Ranking nanobody variants against a bacterial LysR family regulator

A phenylalanine in a loop, next to helices bearing small hydrophobic and acidic side chains, is the most distinctive residue of this site. The target is a bacterial regulatory helix-turn-helix protein of the LysR family, and the binder is a nanobody. Every structure and binding effect here is computed, with nothing measured.

Target sequence: MKGLDYRWLEALDAVIANGGFERAADALFITQSAVSQRVKQLEKLVAQPVLIRELPPQPTPIGKNYWGCIVAFNY

Starting nanobody: QLQLVETGGGLVKPGGSLRLSCVVSGFTIIHKAMAWVRQAPGKELEWVSSIYALGSGAYYEDSVKGRFTISTDNAKNTLYLQMSSLKPEDTAVYYCARQVKRDGDYDYWGQGTQVTVSS

Modelled complex:
């Protein structure tokens, strides 16, 4: 995957797993704006949203594919 | 059904080593910030170490830096604290906890394991 930064996948995973951007920031020890920026960079790479606007946030179909990459890589 | 179970505590002489384990069920630790927190007799809870989601960083209280190492085995969903060069002042009950705020807020705790460092 050309141009993909692993930290973008980390941000996506943390948002989904922790139920929000603020909780993701706390889980990763970064700012909420950094989480948002990393998710936006992933969306720029794939040219579509990776999250559905829900409470808690849910992955879109393409977001789920990229989220699956980080789970497989770390197990 | 969230459960955190610490093991590996015991009595050890100064300079000795112990490895604490925290077996977690009910959630997957790789996605969470996890911490070790201790309480010495008659003292307040003291943060020892945290490991942040997806291996994004490990941090230590100053008095344990270079002696303690926090780690995970993600396949076993287990958090570890490797303790070496143990000192009498490390005597405490050690808890593993799930950290929800970067500044030390925790929503789930284990029952704790006793570490005693004595001559």
């Amino acid at each position: 995957m050309k141009g993909l930064d692993y930290r973008w996948l980390e941000a996506l995973d943390a948002v989904i797993a922790n139920g929000g951007f603020e909780r993701a920031a706390d889980a990763l020890f970064i700012t909420q704006s950094a989480v948002s920026q990393r998710v936006k960079q992933l969306e720029k790479l794939v040219a579509q949203p990776v999250l559905i606007r829900e409470l808690p946030p849910q992955p879109t179909p393409i977001g789920k594919n990229y989220w699956g990459c980080i789970v497989a890589f770390n197990y | 059904q969230l459960q955190l179970v610490e093991t590996g505590g015991g009595l050890v002489k100064p300079g000795g080593s112990l490895r604490l384990s925290c077996v977690v069920s009910g959630f997957t630790i790789i996605h969470k910030a996890m911490a070790w927190v201790r309480q010495a007799p008659g003292k307040e809870l003291e943060w020892v170490s945290s490991i942040y989601a997806l291996g994004s960083g490990a941090y230590y209280e100053d008095s344990v830096k270079g002696r303690f190492t926090i780690s995970t085995d993600n396949a076993k969903n287990t958090l570890y604290l490797q303790m070496s060069s143990l000192k009498p002042e490390d005597t405490a009950v050690y808890y593993c906890a799930r950290q929800v705020k970067r500044d030390g807020d925790y929503d789930y705790w284990g029952q704790g394991t006793q570490v005693t460092v004595s001559s």

Numbering runs sequentially along each chain, with no antibody scheme. Each mutant is compared with the parent sequence, meaning the best design so far.

The first mutant combines S56F in CDR2 with R102Y in CDR3. The starting nanobody cannot be placed reliably on the target, so none of its residues has known partners. Computed binding goes down. The mutant's placement is also unreliable, leaving no contacts to explain why.

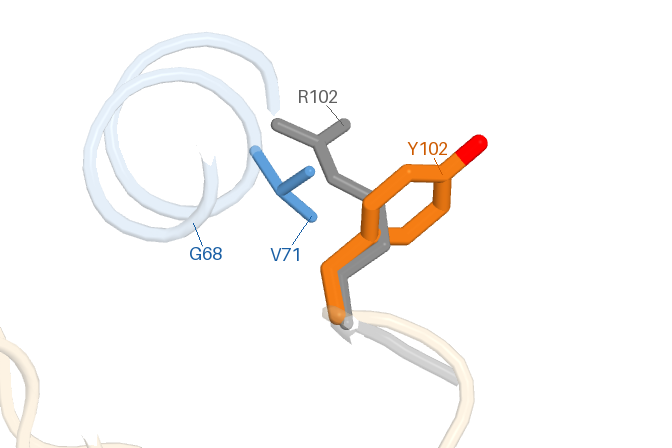
R102Y near target G68 and V71, with the old binder overlaid on the new pose, the old side chain gray, the new one orange and target residues blue. Only one of the repeated predictions is pictured each time, with dashes for its possible hydrogen bonds; the discussion ignores those that don't recur across predictions.

Y52H and S56M put a smaller ring and a longer, greasier side chain into CDR2. This mutant is predicted to bind worse, and its position stays uncertain.

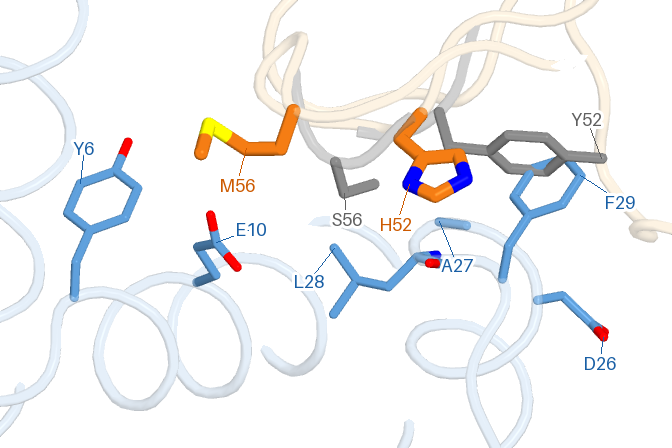
Y52H and S56M with target Y6, E10, A27 and F29.

In the same loop, Y52R swaps a ring for a positive charge while A53G removes a methyl group. The modelled interaction gets weaker, with no dependable structure to interpret.

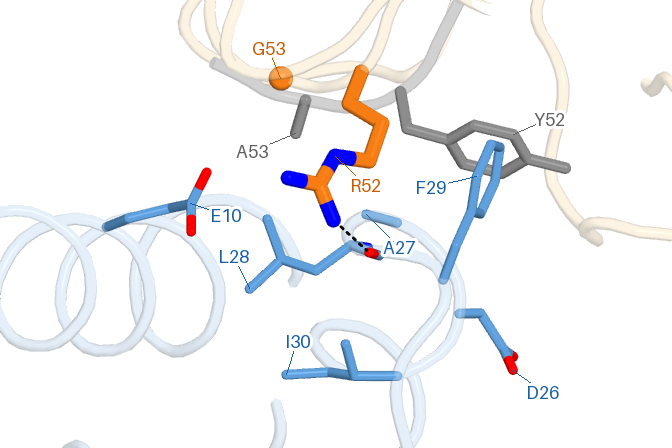
Y52R and A53G with target E10, D26, L28 and F29.

K32N replaces a CDR1 lysine with a short, neutral amide. Computed binding drops, for reasons the unsettled model cannot show.

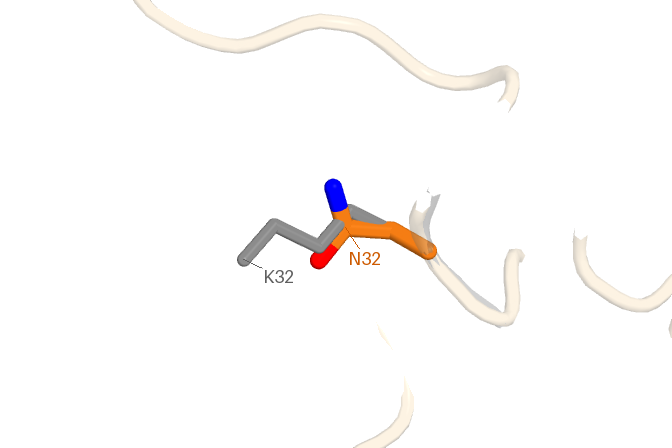
K32N, old binder overlaid on the new pose, with no target residue close enough to draw.

T28R adds a charge to CDR1, alongside S56M in CDR2. The pair is predicted to bind worse and yields no clear binding mode.

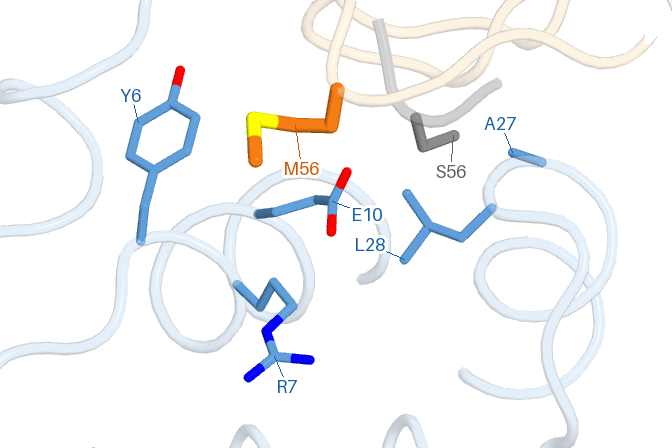
S56M with target Y6, R7, E10 and L28.

S56L and R102Y trade two polar side chains for more hydrophobic ones. The modelled interaction weakens, and the interface remains undefined.

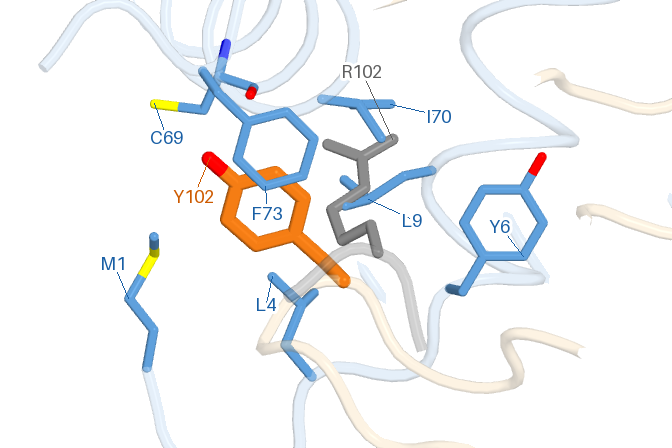
R102Y near target L4, Y6, I70 and F73, old binder overlaid on the new pose.

R102F alone turns the CDR3 arginine into a phenylalanine. Computed binding goes down, again without a trustworthy placement. Every mutant with a ring here has fallen behind, which suggests that arginine's charge or flexibility is useful.

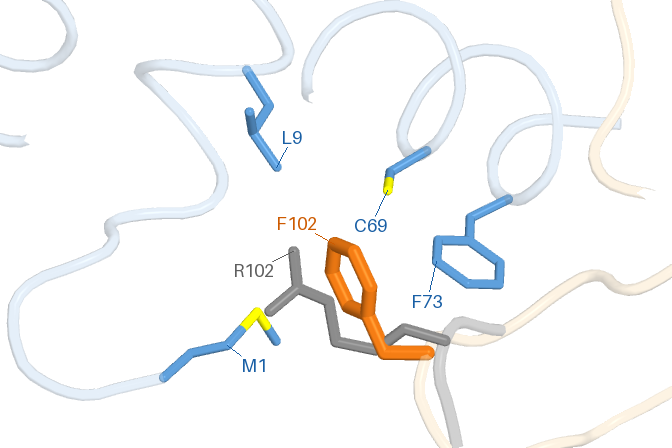
R102F near target M1, L9, C69 and F73, old binder overlaid on the new pose.

Y52V shrinks one CDR2 tyrosine and Y59W enlarges another. The prediction is for worse binding, and the geometry is too uncertain to blame either.

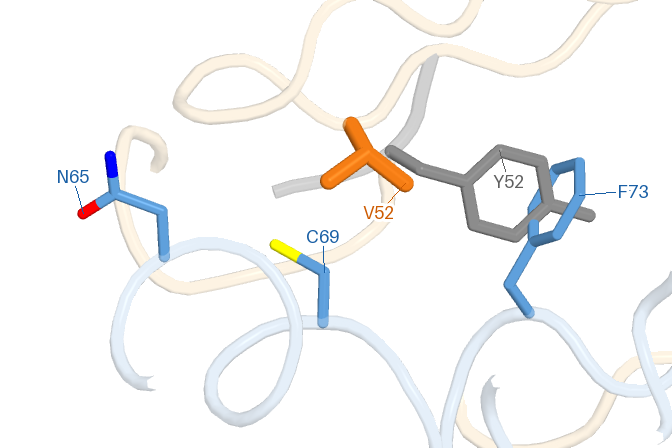
Y52V near target N65, C69 and F73, old binder overlaid on the new pose.

V100K exchanges a compact hydrophobic residue in CDR3 for a long, charged one. The modelled interaction gets weaker, with no credible contacts to account for it.

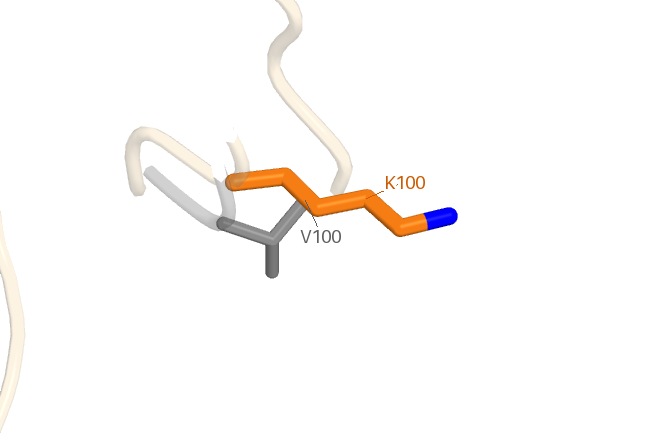
V100K, with no target residue close enough to draw.

K32Y brings a ring into CDR1, together with A53G in CDR2. Computed binding falls, and the nanobody still has no settled position.

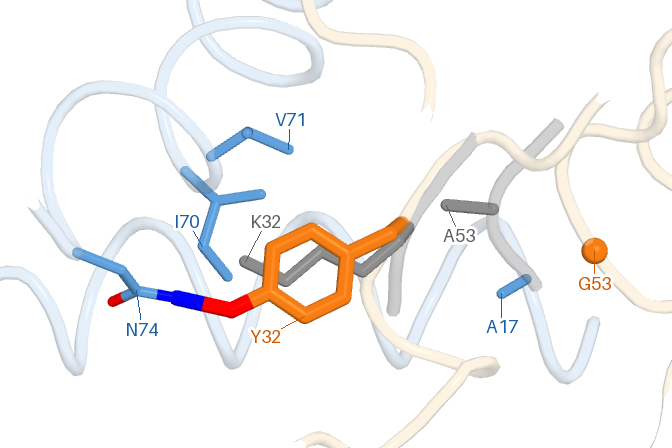
K32Y and A53G near target A17, I70, V71 and N74, old binder overlaid on the new pose.

K32Q removes the same CDR1 charge, while L54F makes a CDR2 leucine aromatic. Predicted binding is about unchanged and the placement stays doubtful, so the starting nanobody remains the parent sequence.

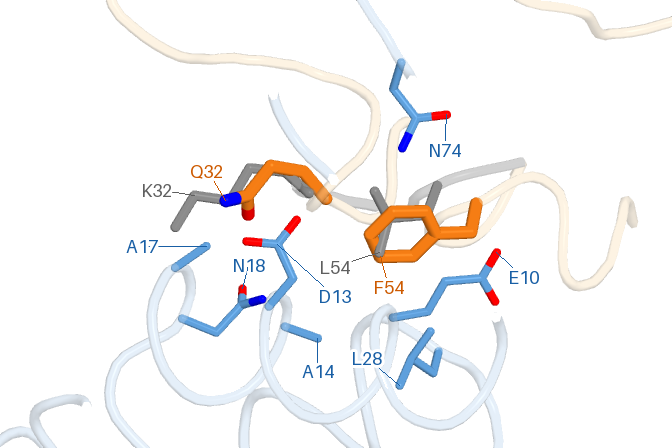
L54F and K32Q with target E10, D13, N18 and N74.

T28P in CDR1 comes with Y59M in CDR2, and neither old residue has assignable contacts. The modelled interaction gets stronger, and both changes are carried forward. The nanobody now takes up an interpretable position, with its M59 against the target's loop phenylalanine, F29, and its P28 just grazing target Y75. Flexible methionine may fit against the ring more easily than tyrosine, and proline may stiffen CDR1, but their contributions cannot be separated.

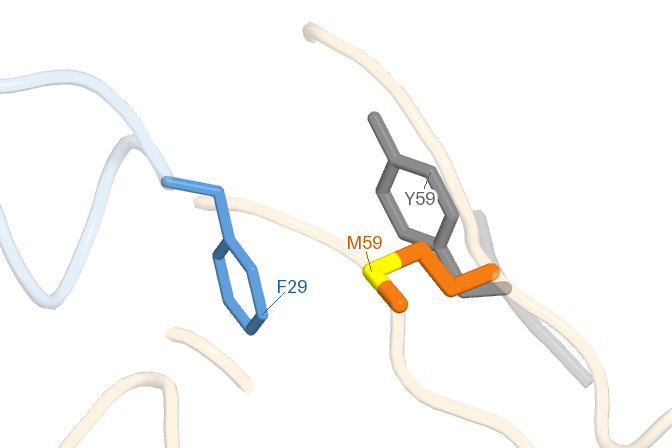
Y59M with target F29.

L54I alters a CDR2 leucine that rests against target E10, D13 and I70. Computed binding goes up, and I54 joins the parent sequence. The isoleucine contacts target D13, I70, V71 and N74, and its backbone hydrogen bonds to target Y6. Nearby, binder Y52 leaves target F29, settles against A14 and hydrogen bonds to D13 and N18. The hydrogen bond from binder K32 to target N18 is lost, as is the backbone bond between binder A53 and target A27. Isoleucine branches closer to the backbone than leucine, so it probably reseats the loop, and the benefit may come partly from the tyrosine's new position.

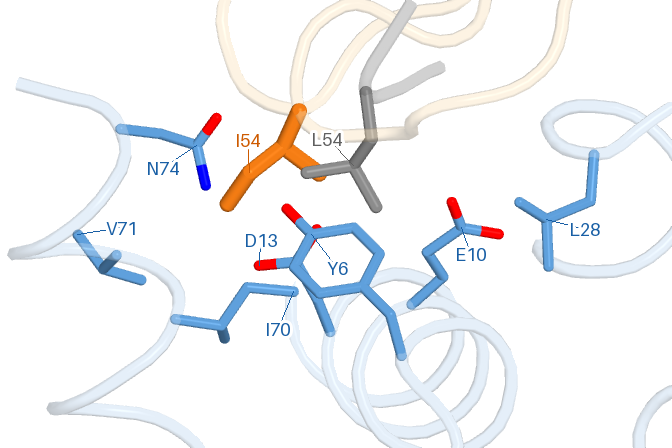
L54I with target Y6, D13, I70, V71 and N74.

The next mutant pairs K32S with Y52L. Binder K32 now only brushes target N18, while Y52 hydrogen bonds to target D13 and N18 and lies against A14, A27 and L28. This one is predicted to bind far worse and can no longer be placed with confidence. Leucine has neither the tyrosine's hydroxyl nor its flat ring, which is the likelier cause, although K32S may contribute.

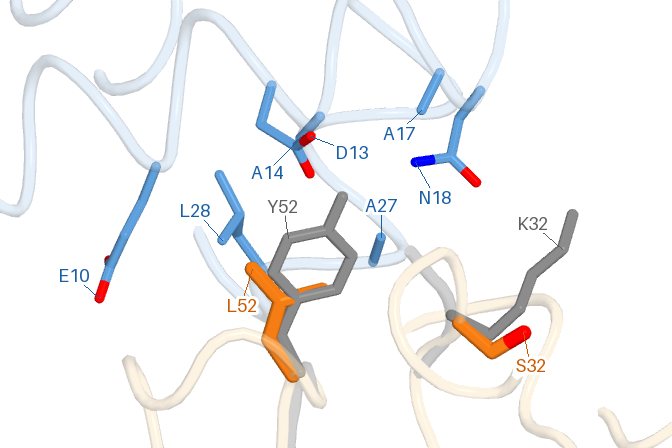
Y52L and K32S overlaid on the earlier design's pose, with target D13, A14, N18 and L28.

S56D changes a CDR2 serine that sits against target Y6 and hydrogen bonds to target E10 through both side chain and backbone. Computed binding goes down sharply. The aspartate keeps only a glancing contact with E10. Backbone hydrogen bonds from binder I54 to target Y6 and from binder R102 to target D26 disappear, though binder G55 gains one to Y6. The likely problem is that a hydroxyl able to donate a hydrogen bond to the glutamate becomes a carboxylate that repels it.

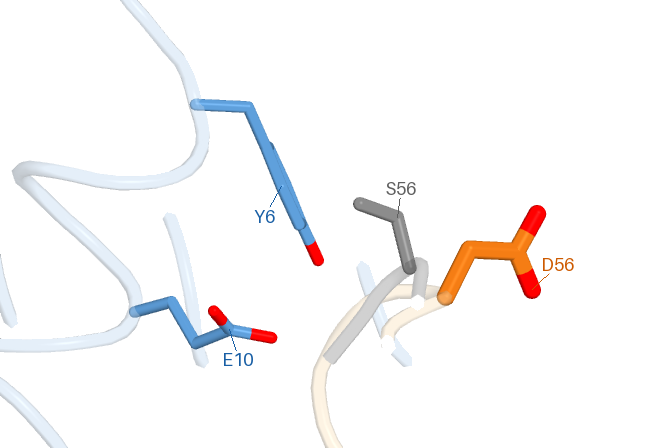
S56D with target Y6 and E10.

I51R and A53G flank binder Y52. The isoleucine makes only slight contact with target F29, and the alanine has no consistent partner. The mutant is predicted to bind better, and both changes enter the parent sequence. R51 still only skims F29, and G53 lightly meets target N74, so direct contacts explain little. Elsewhere, binder H31 gains contact with target V71, binder I54 with target E10, and the binder's framework N74 with target Y75. In exchange, binder I54 loses its backbone bond to target Y6, and binder S56 loses its Y6 contact and its backbone bond to E10. Glycine may let the loop adjust, but A53G also appears in two earlier mutants with weaker predicted binding, and neither change is tested alone.

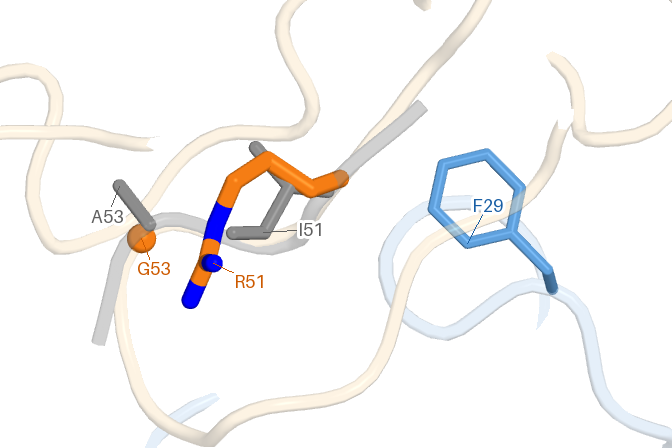
I51R and A53G with target F29.

Y52W and M59L replace the tyrosine bonded to target D13 and N18 and the methionine lying on target F29. The modelled interaction gets much weaker, and the placement becomes unreliable. Tryptophan may be too bulky to reproduce the tyrosine's bonding geometry, and leucine may lack methionine's reach. Either or both could be responsible.

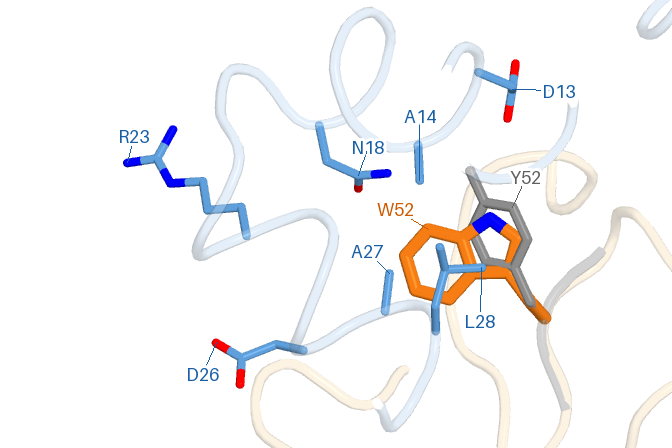
Y52W overlaid on the earlier design's pose, with target D13, A14, N18 and L28.

A33V enlarges a CDR1 alanine nestled against target A27 and F29. Computed binding falls steeply, leaving no dependable pose. Since this is the only change, the simplest reading is that the spot has no room for two more methyl groups.

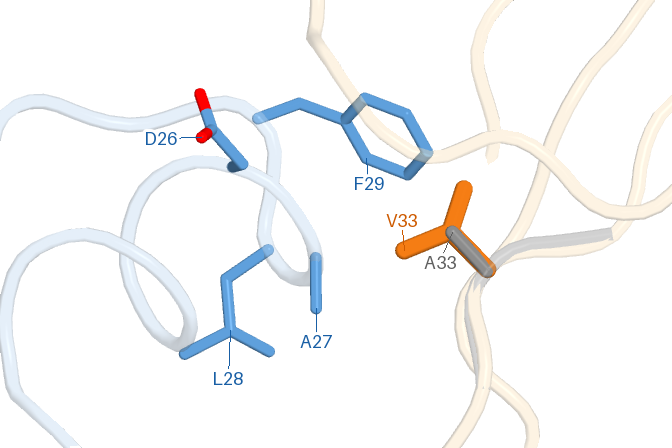
A33V overlaid on the earlier design's pose, with target D26, A27, L28 and F29.

The best design of the series carries T28P, I51R, A53G, L54I and Y59M. It is predicted to bind far better than the start, with moderate confidence in the modelled interface.

Final sequence: QLQLVETGGGLVKPGGSLRLSCVVSGFPIIHKAMAWVRQAPGKELEWVSSRYGIGSGAMYEDSVKGRFTISTDNAKNTLYLQMSSLKPEDTAVYYCARQVKRDGDYDYWGQGTQVTVSS

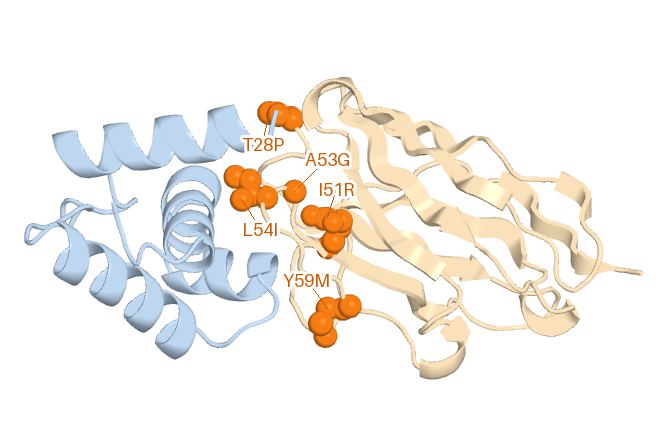
The whole final complex, with the target pale blue, the binder pale orange and side chains that differ from the start as orange spheres.

For this target, the predictions favor a binder that surrounds F29 closely, here with a small A33, S50, a flexible M59 and R102. That arginine also forms a salt bridge with target D26 and hydrogen bonds to the backbone of target I30. Against the helices, they favor tyrosine at binder position 52, whose ring meets target A14, A27 and L28 and which shares the polar partners D13 and N18 with binder H31. Isoleucine is preferred over leucine at binder position 54, where it ends up against target Y6, E10, D13 and N74. Binder I30 adds hydrophobic cover over target V71, N74 and Y75.

The clearest things to avoid, by the same predictions, are extra bulk at binder position 33 and a negative charge at 56, beside target E10. Replacing binder Y52 also looks unfavorable, although it is always tested with a second change, and so does an aromatic residue at 102, although that is tested only in designs with uncertain placement.